# Shaping a minibinder for the terminase small subunit

The starting design is a 74-residue minibinder that lays two helices against a mostly helical face of its target, the terminase small subunit.

Target sequence: MARAPKPPVYLNAIAAEQWKSKAKLLNERDDLSPADWNNLELYCVNYAIYRKAIEDIERRGFAVEGSRGAATSNPSLKAKADAEKIMIKMSSLLGFDPVSRRRNPVETEAEDELDRL

Starting design: GLTKKEYKAKLKELKAEFVKNLTKAQKELKKLLKKVDSGEDKEKAIEAQAKTMSKIDNDFDNAVAIALALYKAN

In silico complex, binder last:
């Protein structure tokens, strides 16, 4: 089996470790294509954003002081959620976590299966 | 409205466009990172890209919701 490509050089250490871990899984597949490595890169960029947002939430909590002095939602909550949504879509395209996807949007997949009838 | 076959074809098209747009945003970030000298400017470029990717993701979700509604209207 050919060796997986190295992490893109612009990825920070956290994202590069994620690349190495996921690249091993991806490289074991029989149907690998160049698009898979692009999707992995997109996944890892968003993983770096996701982890940075988690670190900020751990440091500052869920509420922070807004521009008018009143408590407001930590903006890293939105950044985490946005990055997570993209990671889930990339994971689905890469085939990393089909079980979690099948469990959570069961009604959508069940609708597709019922439509076969 | 959309038939089931048309809906599945539309989803495939939307997924391809979604990945294409994210890839373009990522390439723009790589170009910016080569031009900037400070860590602060690199951080600003990454934050701007995160906002761009989030908009692309929201536009994709909205397009999928529209396609689903057209399919269910049949």
């Amino acid at each position: 089996m050919a060796r997986a490509p190295k992490p893109p050089v612009y990825l920070n250490a956290i994202a590069a470790e994620q690349w190495k871990s996921k690249a091993k899984l991806l490289n074991e597949r029989d149907d690998l294509s160049p698009a898979d490595w692009n999707n992995l890169e997109l996944y890892c960029v968003n993983y770096a954003i996701y982890r940075k947002a988690i670190e900020d939430i751990e440091r500052r909590g869920f509420a922070v002081e807004g521009s008018r002095g009143a408590a407001t939602s930590n903006p890293s909550l939105k950044a985490k959620a946005d990055a997570e949504k993209i990671m889930i879509k990339m994971s689905s395209l890469l085939g990393f976590d089909p079980v979690s996807r099948r469990r959570n949007p069961v009604e959508t997949e069940a609708e597709d299966e019922l439509d076969r009838l | 409205g959309l038939t089931k076959k048309e809906y599945k074809a539309k989803l495939k098209e939307l997924k391809a466009e979604f990945v294409k747009n994210l890839t373009k945003a990522q390439k723009e970030l790589k170009k910016l990172l080569k031009k900037v000298d400070s860590g602060e400017d690199k951080e600003k470029a990454i934050e701007a890209q995160a906002k761009t990717m989030s908009k692309i993701d929201n536009d994709f979700d909205n397009a999928v919701a529209i396609a689903l509604a057209l399919y269910k209207a049949n």

On the binder's first helix, Phe18 rests against target Lys89 and Met90, while Gln26, Lys30 and Leu33 gather around target Tyr10, in a loop. On the second, Asp57 and Asp61 form salt bridges with target Lys85 and Lys89.

All structures and outcomes here are computed predictions, not laboratory measurements. Each design makes substitutions in the template, the best binder so far, and they carry forward only if it becomes the new template.

## Would leucine 22 to tyrosine with threonine 23 to lysine make a stronger or weaker candidate?

Much weaker, the prediction suggests. In the template's first helix, Leu22 touches target Leu42 and Thr23 hydrogen-bonds to target Asn38. The variant has no reliable placement. The larger ring may crowd the interface, or lysine may forfeit the hydrogen bond.

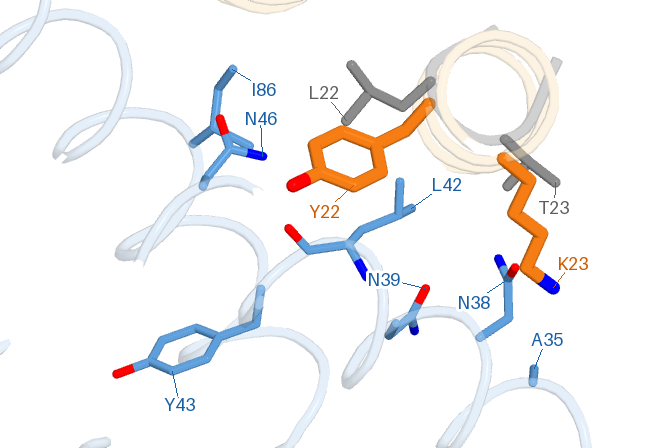
Leucine 22 to tyrosine and threonine 23 to lysine are overlaid on the earlier pose, with old side chains gray, new ones orange and target residues, including Asn38 and Leu42, blue. Here and below, any dashes link polar atoms that lie close in one sampled model; the text goes by what most predictions agree on, which may be fewer bonds.

## Is complex formation favoured or disfavoured by leucine 33 to tryptophan?

Favoured, as modelled, and this design becomes the template. Leucine touches target Tyr10, whereas tryptophan reaches both Tyr10 and Val9, its broad ring plausibly covering more of the loop. Binder Leu29 also gains contact with target Tyr10, and binder Lys15 with target Leu114.

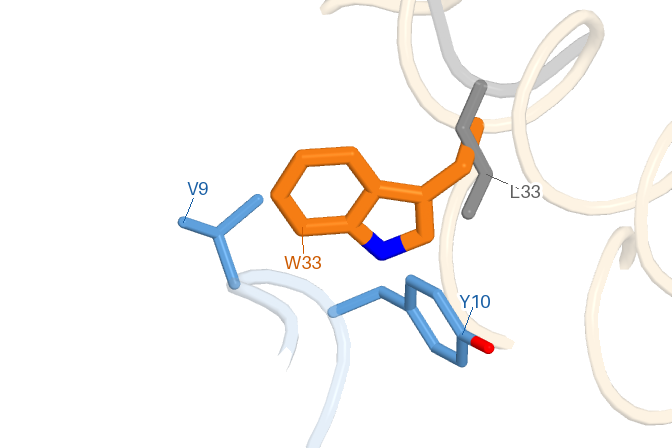
Leucine 33 to tryptophan appears beside target Val9 and Tyr10.

## With valine 19 to isoleucine and leucine 29 to valine, would binding get stronger?

No, it is predicted to weaken sharply. Binder Val19 only grazes the target around Leu42, and Leu29 leans on target Tyr10. No convincing complex emerges afterwards, perhaps because of added bulk at 19 or lost reach at 29.

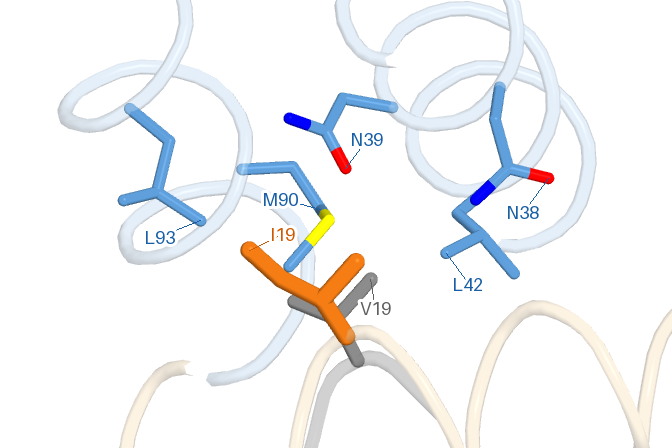
Valine 19 to isoleucine is overlaid on the earlier pose near target Asn38, Leu42 and Leu93.

## Would lysine 8 to glutamate with lysine 15 to isoleucine make a stronger or weaker candidate?

Far weaker, by prediction, with no dependable pose. Binder Lys8 pairs with target Glu111, so reversing its charge could bring repulsion. Binder Lys15 lies along target Leu93 and Leu114, where a branched side chain might fit less easily.

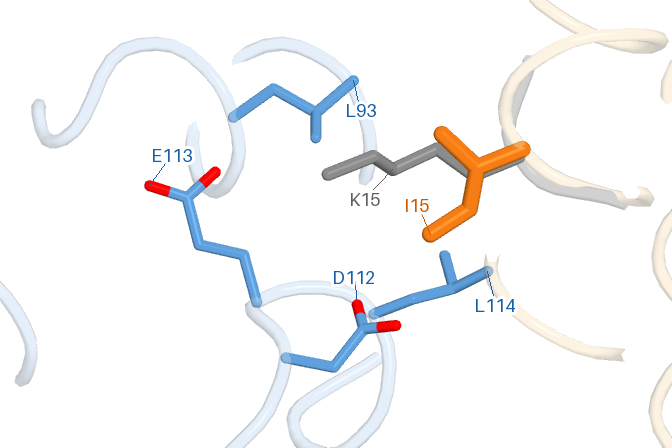
Lysine 15 to isoleucine is superimposed on the earlier pose near target Leu93 and Leu114.

## Do lysine 15 to phenylalanine and serine 54 to aspartate favour or disfavour the complex?

They strongly disfavour it in the computation, leaving its arrangement uncertain. Binder Ser54 hydrogen-bonds to target Asp82, which another aspartate would probably repel. A rigid ring at 15 might also crowd target Leu93 and Leu114.

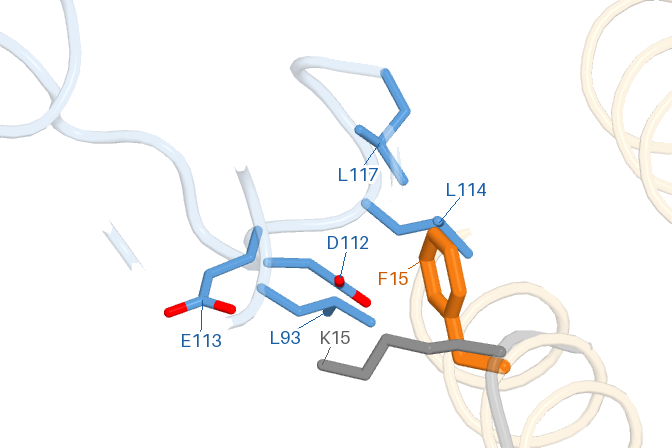
Lysine 15 to phenylalanine is placed on the earlier pose near target Leu93, Leu114 and Leu117.

## If the binder carried alanine 50 to glycine and phenylalanine 60 to aspartate, would binding strengthen?

No, much weaker binding is expected. On the template's second helix, Ala50 meets target Ile49, and Phe60 meets target Lys89 and Leu114. The variant cannot be placed reliably. Both substitutions remove nonpolar surface, and glycine may also loosen the helix.

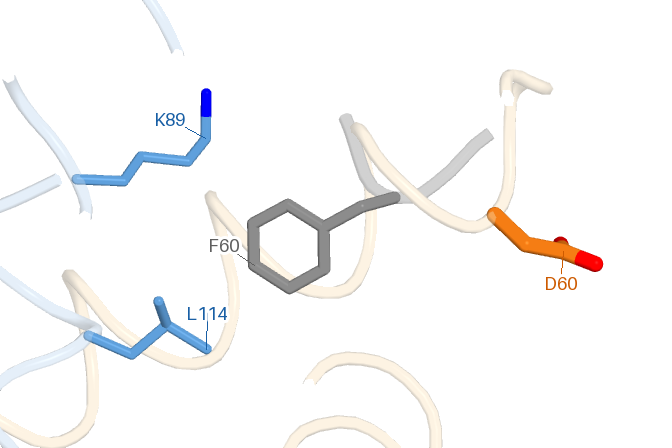
Phenylalanine 60 to aspartate is overlaid on the earlier pose beside target Lys89 and Leu114.

## Would phenylalanine 60 to leucine make a stronger or weaker candidate?

Much weaker, the modelling suggests, with no clear pose. Leucine remains nonpolar, so that alone seems insufficient. The ring's size and flat face may be needed against target Leu114 and the hydrocarbon stem of Lys89.

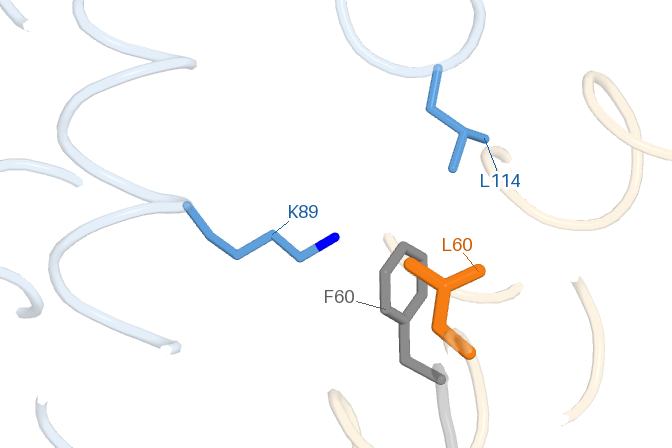
Phenylalanine 60 to leucine appears with target Lys89 and Leu114.

## Is complex formation favoured or disfavoured by alanine 9 to lysine with tryptophan 33 to arginine?

Heavily disfavoured, as computed, and the binder's position becomes uncertain. Its Ala9 has no lasting target contact, while Trp33 covers target Val9 and Tyr10. Trading that ring for a flexible, charged chain is the likelier cause, though neither substitution is tested alone.

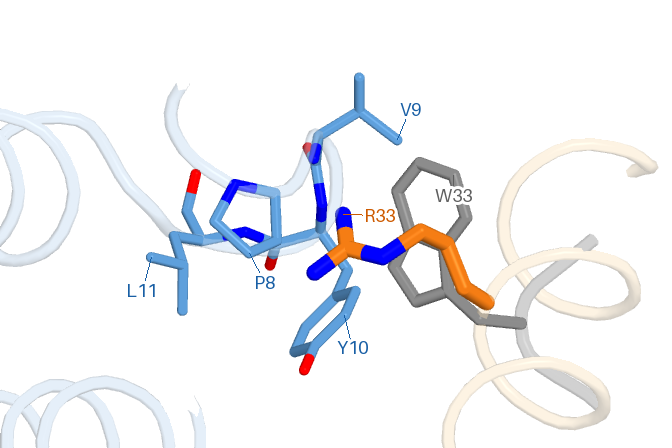
Tryptophan 33 to arginine is superimposed on the earlier pose beside target Val9 and Tyr10.

## If the binder carried methionine 53 to alanine, would binding get stronger?

No, it is predicted to weaken greatly. Met53 reaches from the binder's second helix to target Val45. Alanine's short side chain probably leaves a hollow there, and no trustworthy pose results.

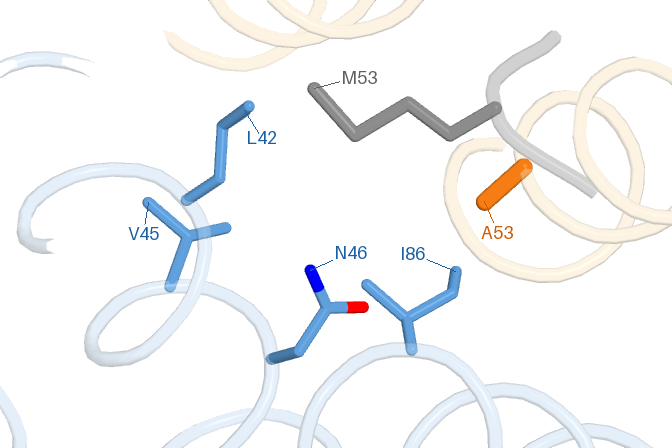
Methionine 53 to alanine appears among target Leu42, Val45, Asn46 and Ile86.

## Would tyrosine 7 to tryptophan make a stronger or weaker candidate?

Far weaker, according to the prediction, with no settled placement. Tyr7, early in the binder's first helix, merely brushes target Asp115, so its contacts do not explain so large a drop.

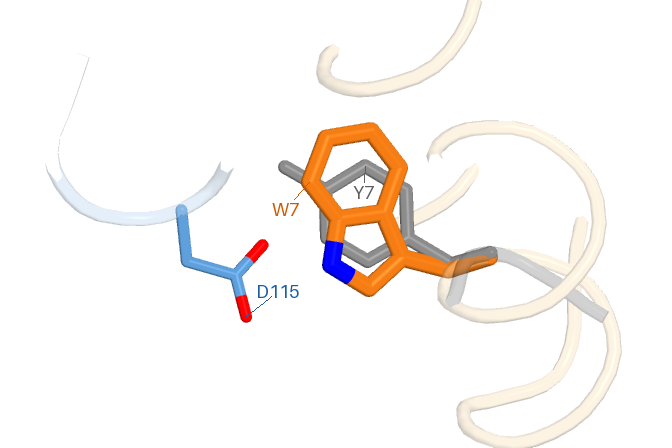
Tyrosine 7 to tryptophan is placed on the earlier pose near target Asp115.

## Do leucine 11 to arginine and phenylalanine 60 to leucine favour or disfavour the complex?

The modelled complex is strongly disfavoured and poorly defined. Binder Leu11 only skims target Asp112, Leu114 and Asp115. Leucine at 60 is already very costly alone, and arginine brings no rescue despite the nearby acids.

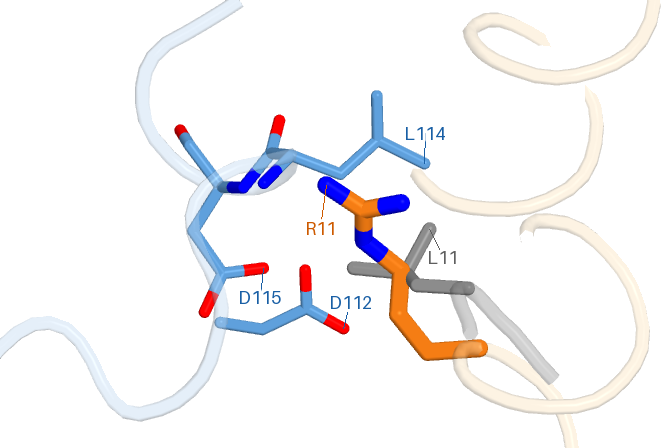
Leucine 11 to arginine is overlaid on the earlier pose near target Asp112, Leu114 and Asp115.

## With glutamine 26 to leucine and glutamine 49 to phenylalanine, would binding get stronger?

Yes, it is predicted to get much stronger, and this design becomes the template. Leu26 gives up glutamine's hydrogen bonds to target Tyr10 and Glu41 but stays against Glu41 and Leu42. Position 49, previously without a steady partner, now touches target Val45 and Ile49, and binder Met53 gains target Ile86. Better burial of this nonpolar stripe is a plausible reason, though the two substitutions' shares are unknown.

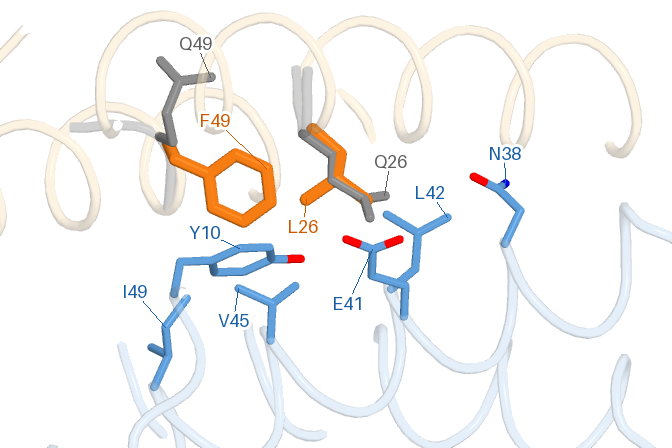
Glutamine 26 to leucine and glutamine 49 to phenylalanine appear with target Tyr10, Glu41, Leu42, Val45 and Ile49.

## Would lysine 15 to isoleucine with leucine 26 to glutamine make a stronger or weaker candidate?

Much weaker, as modelled. Lys15 lacks a steady partner in this template, whereas Ile15 reaches target Leu114. Gln26 regains its hydrogen bonds to target Tyr10 and Glu41. Binder Met53 gains target Asn46, while binder Leu22 loses target Met90. The hydrogen bonds may not repay stripping water from glutamine, but Ile15, also present in an earlier poor design, could be responsible.

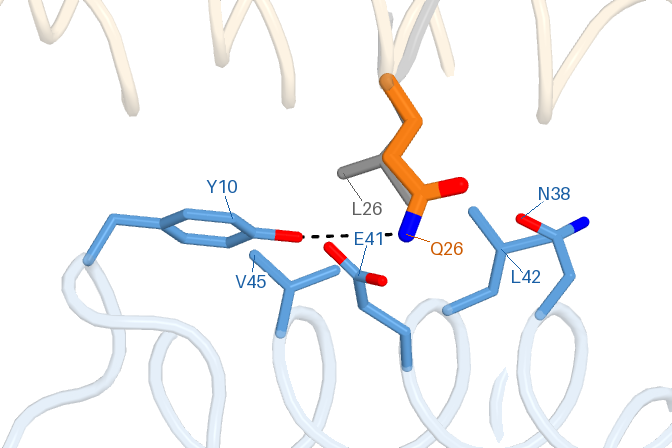
Leucine 26 to glutamine appears beside target Tyr10, Glu41 and Leu42.

## Is complex formation favoured or disfavoured by glycine 39 to lysine with phenylalanine 49 to methionine?

Favoured, the computation suggests, and both substitutions join the template. Position 39 has no steady target contact either way, and Met49 keeps target Val45 but loses Ile49. Binder Phe18 and Leu22 lose target Met90, and binder Thr23 sits less snugly against target Asn38. These contacts do not explain the gain, though replacing glycine may steady the second helix.

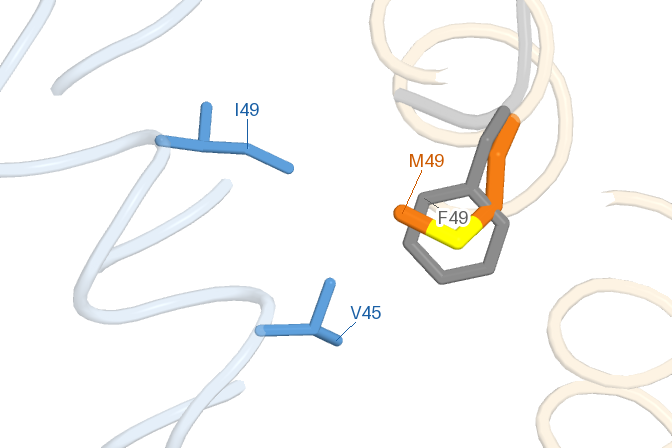
Phenylalanine 49 to methionine appears with target Val45 and Ile49.

## If the binder carried aspartate 57 to phenylalanine, would binding strengthen?

No, it is expected to weaken instead. The ring still touches target Lys85 and Ile86 but loses aspartate's salt bridges to Lys85 and Lys89, probably the main cost. Binder Leu26 and Met53 gain target Val45, while binder Lys15, Ile46 and Asn58 lose target Leu117, Ile49 and Lys85, respectively.

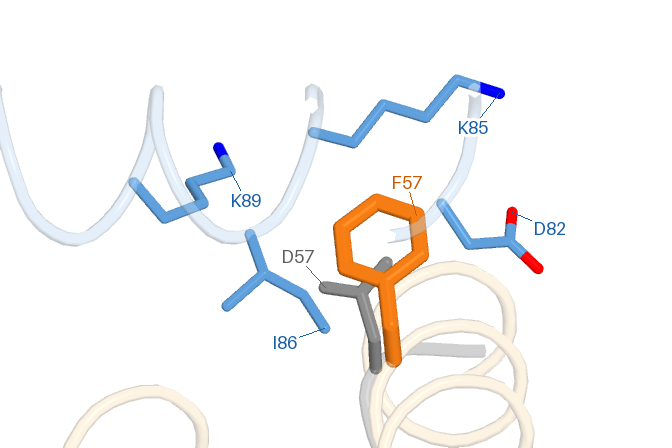
Aspartate 57 to phenylalanine appears among target Asp82, Lys85, Ile86 and Lys89.

## Would lysine 30 to asparagine make a stronger or weaker candidate?

Far weaker, by prediction, with no reliable pose. Binder Lys30 lies against target Tyr10 and forms a salt bridge with target Glu41. Short, neutral asparagine cannot supply the charge and probably lacks the reach.

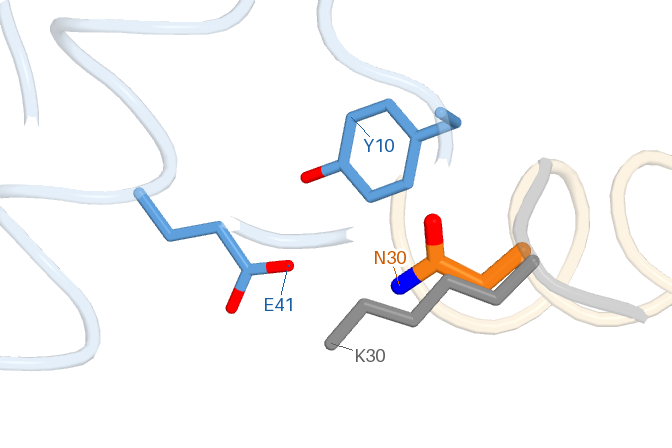
Lysine 30 to asparagine is superimposed on the earlier pose beside target Tyr10 and Glu41.

## Is complex formation favoured or disfavoured by aspartate 57 to glutamate?

Neither; predicted formation is about the same, so the template keeps aspartate. Glutamate still touches target Lys85 and Ile86, but its charge pairs only with Lys89. Binder Asn58 shifts its hydrogen bond from target Lys85 to Lys78. Binder Phe18 and Met53 gain target Met90 and Val45, respectively, while binder Ile46 loses target Ile49. These exchanges appear to balance.

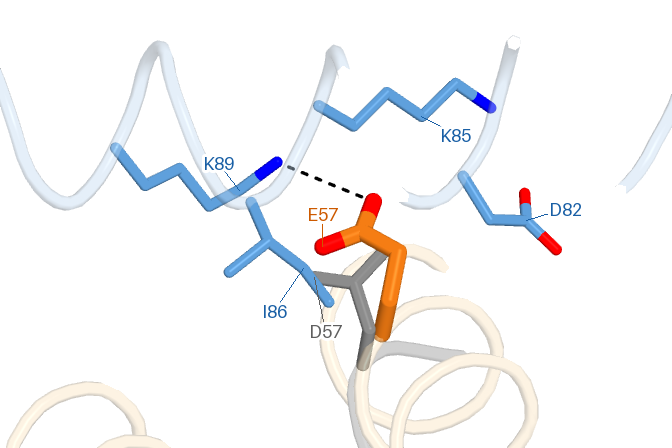
Aspartate 57 to glutamate appears among target Asp82, Lys85, Ile86 and Lys89.

## Which design ranks best overall?

It carries leucine 33 to tryptophan, glutamine 26 to leucine, glycine 39 to lysine and glutamine 49 to methionine. It ranks far above the start, with a confidently predicted interface.

Final design: GLTKKEYKAKLKELKAEFVKNLTKALKELKKLWKKVDSKEDKEKAIEAMAKTMSKIDNDFDNAVAIALALYKAN

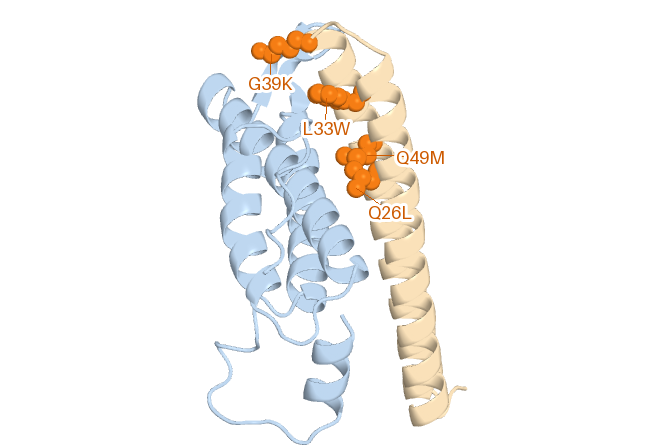
The whole final complex shows the target in pale blue, the binder in pale orange and side chains differing from the start as orange spheres.

## What does this target want from a binder?

The predictions favour nonpolar coverage flanked by matching charges. Around target Tyr10, they prefer a broad aromatic ring at binder position 33 and a long, positive side chain at 30 that also reaches target Glu41. Along target Leu42 and Val45, they favour binder Leu26, Met49 and Met53, although only Met53 is tested alone. By target Lys85 and Lys89, they favour either acidic residue at binder position 57 and phenylalanine at 60.

The predictions argue against shrinking binder positions 53 or 60, removing the charge at 30 or 57, and putting tryptophan at 7. Paired substitutions suggest, less certainly, keeping binder Leu22 and Leu29 and avoiding acids opposite target Asp82 and Glu111.